Researcher: The target is a helix-turn-helix domain-containing protein from Megamonas hypermegale: MIHKIDNKALGTKISCFRRLKGYTQAQLAERTGVSLSYIAKIESGLVSNCVSLPVVNDIAKELDISIDDLVDSNKKIIMG

The starting nanobody, numbered sequentially rather than by an antibody scheme, is: EVQLVESGGGLVQAGGSLRLSCVASGIDIGHTVLAWYRQPPGNERDWVATIRKERTQEADSVKGRFTVSRDNAKNTLYLQMNSLEPEDTATYYCWDVNNNIWGQGTLVTVSS

Predicted complex (target, then binder):
């Protein structure tokens, strides 16, 4: 059974950790190798599909956090 | 079971101060990431401040006026708000970032 991911919660967490690190969205995009517009969509929860695990992992590495910090204990299975 | 309860909101004159409290249960706040957000009337929630271990960061719009802190013995997160302006009027929420648990919010109204 596929559990739905909460894209708003994921995006809000990424925004929160990015701000704690002191990065702009542009800086995070540059460091993770994705477009600025994609970072903005992720943080706003506007991604129509699940954010891919490689992208989430790259963001977590750049923010010095674990993937577990981004996905809560009621986590959805990330497909993709 | 994680719960967060905010208090300390109220009506204050511009230039005044308030201290908000967020009492946590079901977690040890010393080992989680906590944040303050605020929602002005008719607007979306905006980030105010985050604390992780000894690191804090406050939004540019409140930096130098607001300070986030915590007291691990009381399991309580604080937001000290000084030099309040009418634009600070909002419902203030605490957020357990790791567990994605929000408090119910406390209303702050700053009159001119």
């Amino acid at each position: 059974m596929i559990h739905k991911i909460d894209n708003k919660a994921l995006g809000t967490k990424i925004s929160c950790f990015r701000r704690l690190k002191g990065y702009t969205q542009a800086q995070l995009a540059e460091r993770t190798g994705v477009s600025l517009s994609y970072i903005a969509k992720i943080e706003s929860g506007l991604v129509s599909n699940c954010v891919s695990l490689p992208v989430v992992n790259d963001i977590a590495k750049e923010l010095d956090i674990s993937i577990d910090d981004l996905v809560d204990s009621n986590k959805k299975i990330i497909m993709g | 079971e994680v719960q967060l309860v905010e208090s300390g909101g109220g009506l204050v004159q511009a230039g005044g101060s308030l201290r908000l409290s967020c009492v946590a249960s079901g977690i040890d706040i010393g080992h989680t990431v906590l944040a303050w957000y605020r929602q002005p009337p008719g607007n979306e929630r905006d980030w105010v401040a985050t604390i992780r271990k000894e690191r804090t960061q406050e939004a540019d719009s409140v930096k130098g006026r607001f300070t986030v802190s915590r007291d691990n013995a009381k399991n309580t997160l604080y937001l000290q708000m000084n030099s309040l302006e009418p634009e600070d009027t909002a419902t203030y929420y605490c957020w357990d970032v790791n567990n994605n648990i929000w408090g119910q919010g406390t209303l702050v109204t700053v009159s001119s």

Where does it bind?

Modeller: Mainly along the helix carrying the target's Thr12, Lys13, Cys16, Phe17, Arg19 and Leu20, with polar contacts to Asp64 and Asp69 nearby. The binder uses all three CDRs, plus framework residues Tyr37 and Trp47. Every structure and outcome here is computed, not measured, and may be mistaken.

Researcher: Each substitution is made in the binder, on the best design so far, the parent. Would Gln57 to Trp, in CDR2, be preferred?

Modeller: No, the parent is predicted to bind better. Gln57 rests against the target's Leu20. With Trp there is no reliable pose, perhaps because the indole is too bulky.

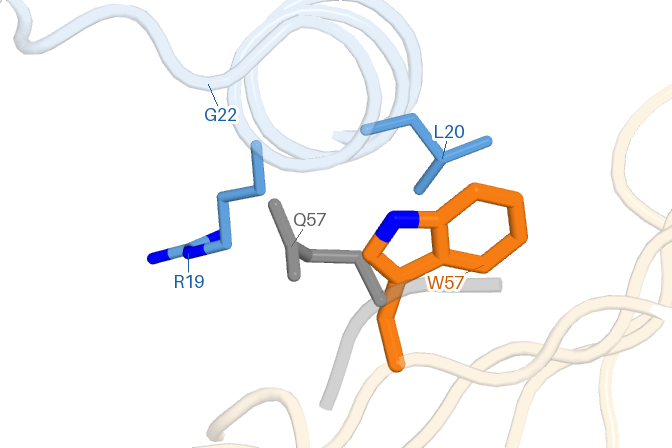
Gln57 to Trp near the target's Arg19 and Leu20, with the old side chain gray, the new orange and the target blue. The close-ups each come from a single predicted structure, whose polar contacts are dashed; only those that persist from model to model count as bonds in the text.

Researcher: Up, down or flat for Asn98 to Ala with Asn100 to Asp, in CDR3?

Modeller: Predicted binding goes down, and the pose is uncertain. Ala cannot keep Asn98's hydrogen bond to the target's Asp69, while Asp100 puts negative charge near the target's Asp72, which Asn100 grazes. Either could be responsible.

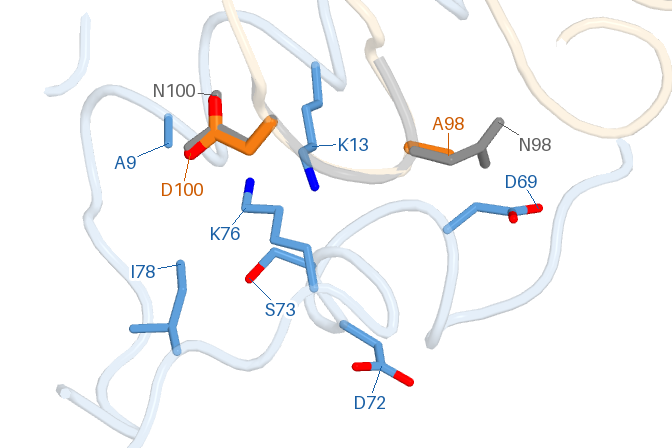
Asn98 to Ala and Asn100 to Asp, with the target's Lys13, Asp69 and Asp72.

Researcher: Is Thr50 to Tyr, in CDR2, stronger or weaker?

Modeller: Much weaker, by prediction. Thr50 sits against the target's Cys16 and Leu20. No dependable pose emerges with Tyr, suggesting too little room for a ring.

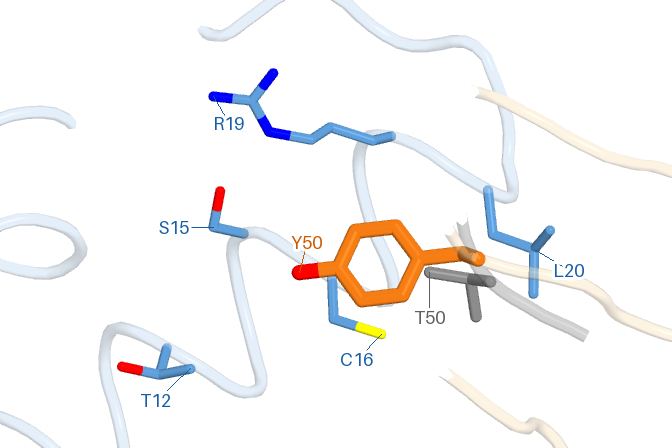
Thr50 to Tyr beside the target's Cys16 and Leu20.

Researcher: Gain, loss or no change from Trp95 to Ser, in CDR3?

Modeller: A predicted loss. Trp95 spreads across the target's Thr12, Lys13 and Cys16. Small, polar Ser presumably cannot cover that surface, and the binder's placement becomes doubtful.

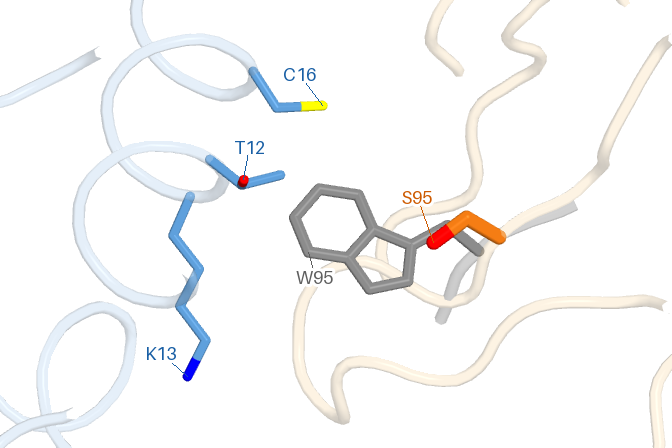
Trp95 to Ser facing the target's Thr12, Lys13 and Cys16.

Researcher: Would Val97 to Ile, also in CDR3, beat the parent?

Modeller: No, the predictions favor the parent. Val97 lies against the target's Lys13 and Phe17, and its backbone hydrogen-bonds to Lys13. Ile is only one carbon larger, yet gives no trustworthy pose, so the fit may be tight.

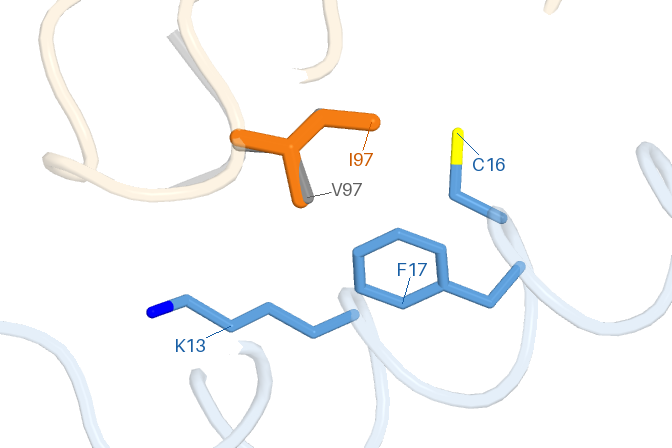
Val97 to Ile beside the target's Lys13 and Phe17.

Researcher: Does Trp95 to Val move binding up, down or neither?

Modeller: Down, as modelled, with an unsettled pose. Val is hydrophobic but lacks the indole's reach from the target's Thr12 to Cys16. Taken with Ser, this suggests that breadth matters.

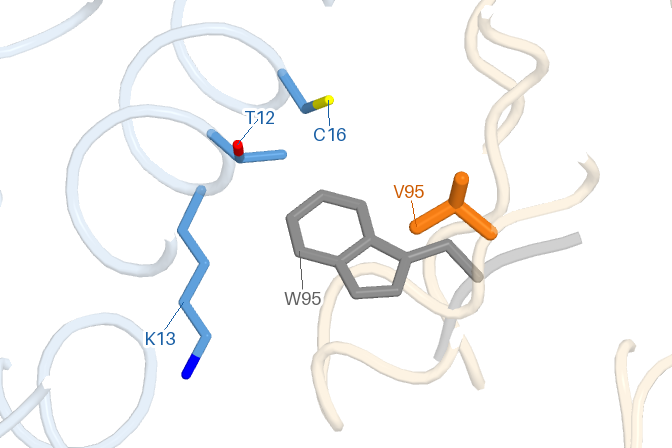
Trp95 to Val facing the target's Thr12, Lys13 and Cys16.

Researcher: Stronger or weaker with Thr50 to Trp?

Modeller: Far weaker in prediction, with no convincing pose. Like Tyr, Trp probably crowds the target's Cys16 and Leu20, where compact Thr fits.

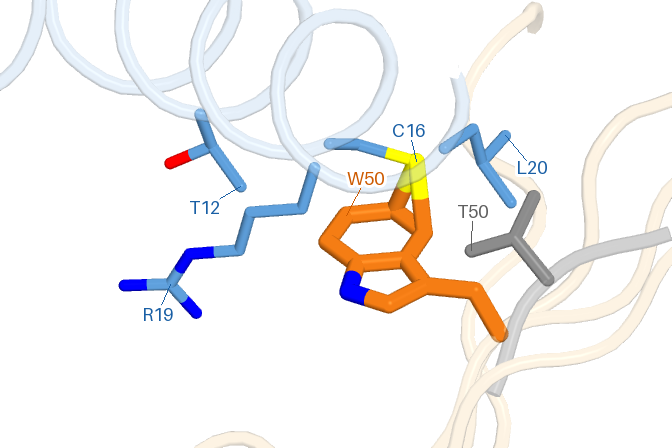
Thr50 to Trp beside the target's Cys16 and Leu20.

Researcher: Is Ala35 to Tyr, in CDR1, a gain or a loss?

Modeller: A computed loss. Ala35 only brushes the target's Cys16, but that need not mean space for a ring. With Tyr the binder has no clear placement.

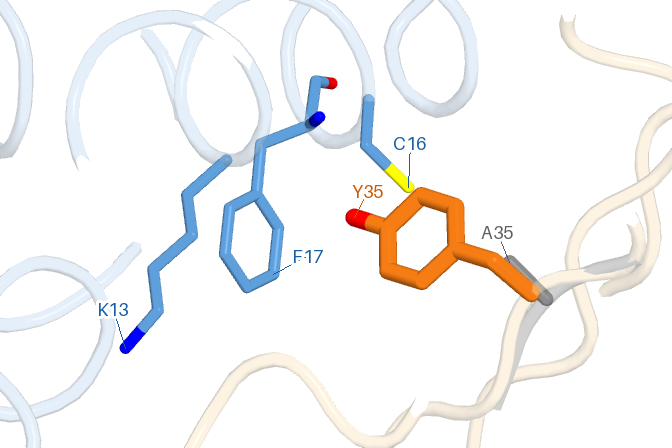
Ala35 to Tyr, overlaid on the parent's pose, near the target's Cys16 and Phe17.

Researcher: Would Val33 to Ala, in CDR1, be preferred?

Modeller: Yes, it is predicted to bind far better, and becomes the parent. Ala33 still touches the target's Phe17. The binder's Arg52 now reaches Phe17 too, and forms a salt bridge with the target's Asp69. Trimming the side chain may let CDR2 settle closer.

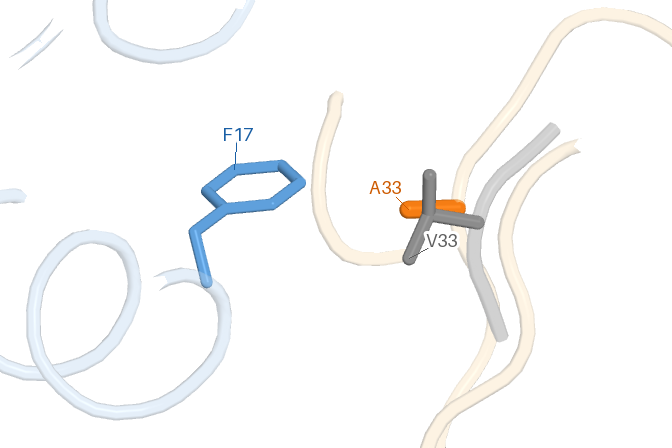
Val33 to Ala against the target's Phe17.

Researcher: Up, down or flat for Trp95 to Phe with Val97 to Ile?

Modeller: Sharply down, in prediction. Phe95 keeps the target's Thr12 and Cys16 but loses Lys13, and Ile97 keeps its packing without the backbone hydrogen bond to Lys13. The binder's Thr50 also leaves Cys16, though its Tyr37 gains Cys16 and its Asn100 gains Ala9. The looser hold on Lys13 may matter, but neither substitution is isolated.

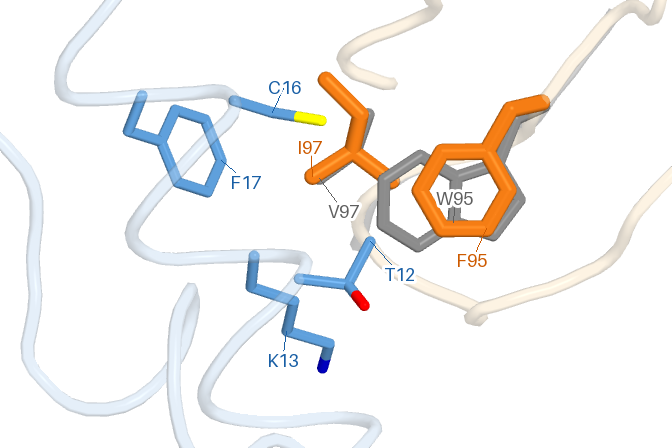
Trp95 to Phe and Val97 to Ile, with the target's Thr12, Lys13, Cys16 and Phe17.

Researcher: Is Trp95 to Phe with Asn100 to Gly stronger or weaker?

Modeller: Much weaker, as computed. Phe95 again misses the target's Lys13, and Tyr37 again replaces Thr50 against Cys16. Gly100 loses Asn's faint contacts. The repeated pattern casts suspicion on Phe, although it never appears alone.

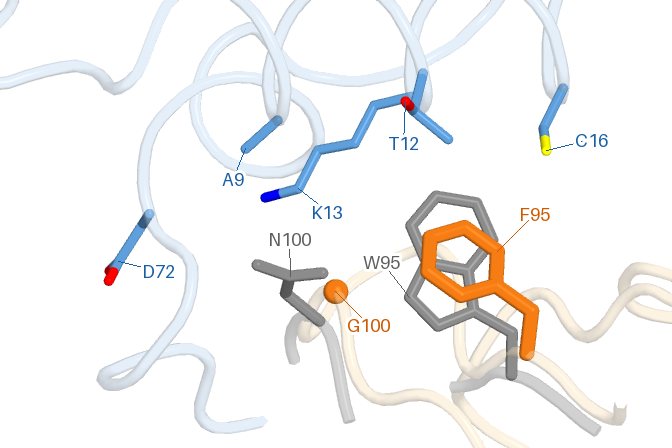
Trp95 to Phe and Asn100 to Gly, with the target's Ala9, Thr12, Lys13 and Cys16.

Researcher: Gain, loss or no change from Asn98 to Asp?

Modeller: A large predicted loss. The backbone still bonds to the target's Lys13, but a hydrogen bond to Asp69 gives way to neighboring negative charges. The shape hardly changes, so repulsion is the likely cause.

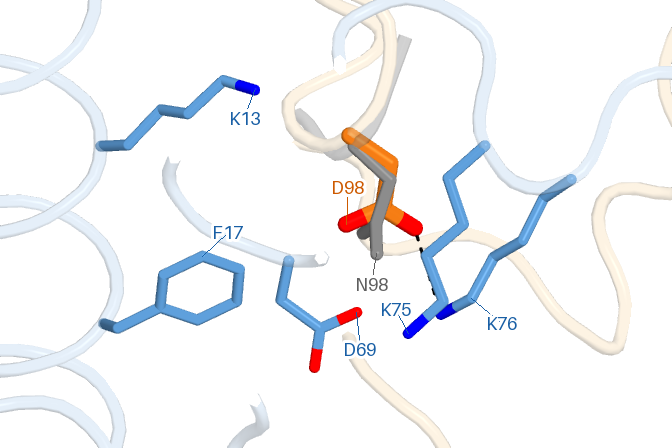
Asn98 to Asp near the target's Lys13 and Asp69.

Researcher: Would Arg52 to Tyr, in CDR2, with Asn98 to Arg be preferred?

Modeller: Yes, it is expected to bind better, and both carry forward. Tyr52 keeps Arg's packing on the target's Phe17, Leu20 and Ile65, gives up its bond to the Asp64 backbone, and hydrogen-bonds to Asp69 in place of the salt bridge. Arg98 now supplies that bridge while keeping the backbone bond to Lys13. The binder's Arg55 also gains hydrogen bonds to the target's backbone at Leu63 and Asp64. Neither substitution can take sole credit.

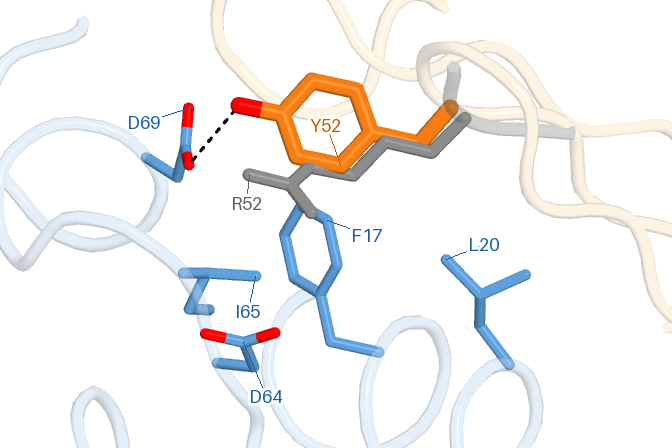
Arg52 to Tyr among the target's Phe17, Leu20, Ile65 and Asp69.

Researcher: Up, down or flat for Ala33 to Pro with Arg55 to Ser, in CDR2?

Modeller: Modelled binding is down. Pro33 still meets the target's Phe17 and Ser55 still meets Leu20, but the bonds to the Leu63 and Asp64 backbone vanish. So does Tyr52's bond to Asp69.

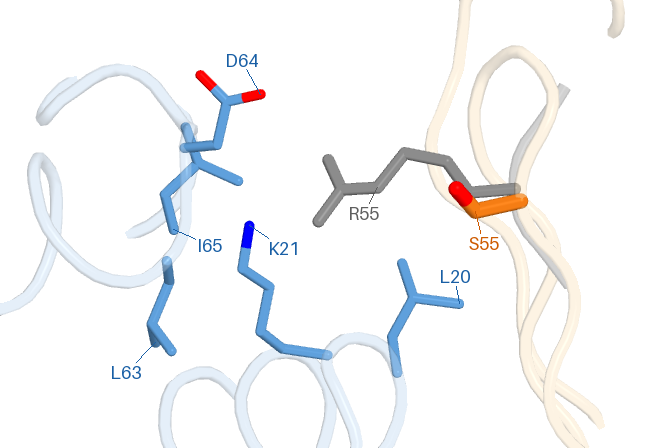
Arg55 to Ser near the target's Leu20, Leu63 and Asp64.

Researcher: Is Arg55 to Ser alone stronger or weaker?

Modeller: Weaker, by prediction. Ser again touches the target's Leu20 but seems too short to reach the backbone at Leu63 and Asp64. Tyr52 keeps its bond this time, so Pro33 may have disturbed it before.

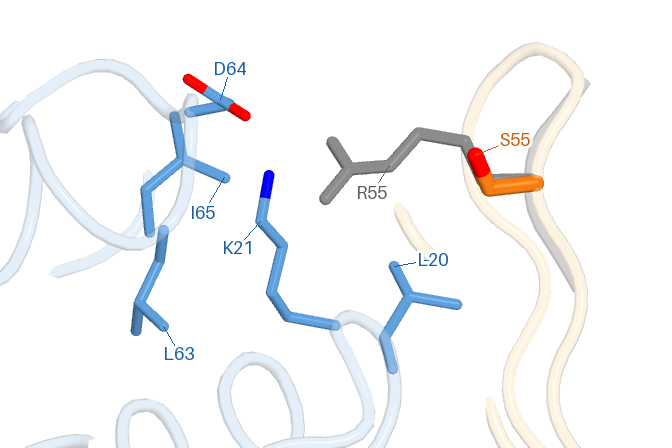
Arg55 to Ser alone, with the target's Leu20, Leu63 and Asp64.

Researcher: Gain or loss from Ala33 to Glu with Arg98 to Ser?

Modeller: A heavy predicted loss, with no reliable pose. Glu puts a charge where Ala meets the target's hydrophobic Phe17, and Ser cannot form a salt bridge with Asp69. Both could contribute.

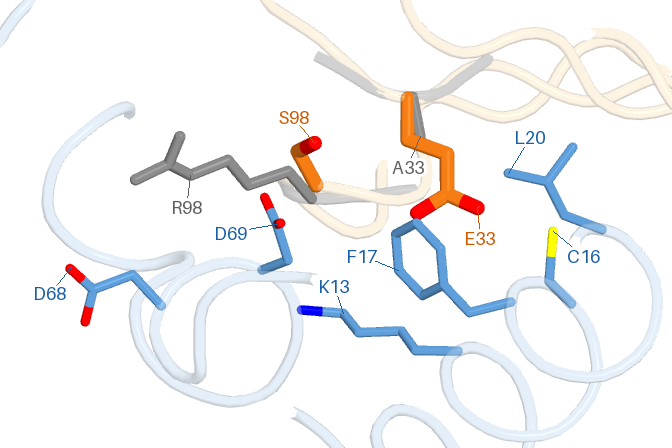
Ala33 to Glu and Arg98 to Ser, overlaid on the parent's pose, with the target's Phe17, Asp68 and Asp69.

Researcher: Would Gln57 to Asn be preferred over the parent?

Modeller: Yes, it is predicted to bind better, and is kept. In this parent, Gln57 leans on the target's Arg19 and Leu20. Asn keeps Leu20 and hydrogen-bonds to the Arg19 backbone, although Tyr52 slips off Leu20. The shorter amide seems better placed, consistent with bulky Trp faring poorly.

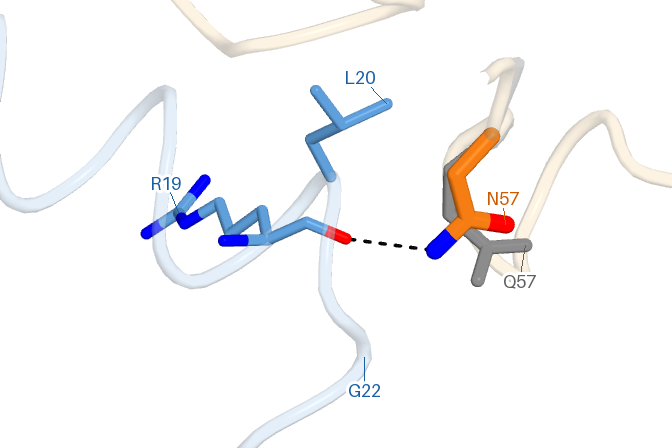
Gln57 to Asn beside the target's Arg19 and Leu20.

Researcher: Which design is best overall?

Modeller: That one, combining Val33 to Ala, Arg52 to Tyr, Gln57 to Asn and Asn98 to Arg. It has a confidently modelled interface and is predicted to bind far better than the start: EVQLVESGGGLVQAGGSLRLSCVASGIDIGHTALAWYRQPPGNERDWVATIYKERTNEADSVKGRFTVSRDNAKNTLYLQMNSLEPEDTATYYCWDVRNNIWGQGTLVTVSS

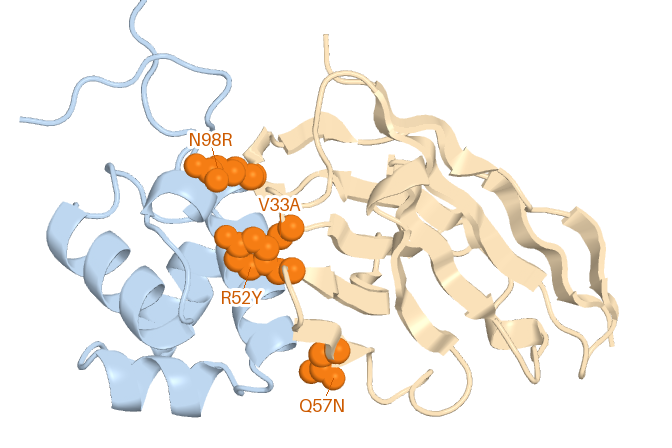
The final complex, with the target pale blue, the binder pale orange and the substituted side chains as orange spheres.

Researcher: What does this target want from a binder?

Modeller: Along the target's helix, the predictions favor a close fit: broad Trp95 over Thr12, Lys13 and Cys16, compact Thr50 against Cys16 and Leu20, and small Ala33 with Val97 at Phe17. The binder's Trp47 and Asn57 hold the target's Arg19, while the backbone of binder residues 97 and 98 bonds to Lys13.

Beside the helix, they favor hydrogen-bond donors and positive charge: Arg98 paired with the target's Asp68 and Asp69, Tyr52 spanning Phe17, Ile65 and Asp69, and long Arg55 reaching the backbone at Leu63 and Asp64. The binder's Asn99 adds a bond to the target's Ser73.

They disfavor large rings at binder positions 35, 50 and 57, extra bulk at 97, smaller residues at 95 or 55, and above all aromatics at 50 or negative charge at 98.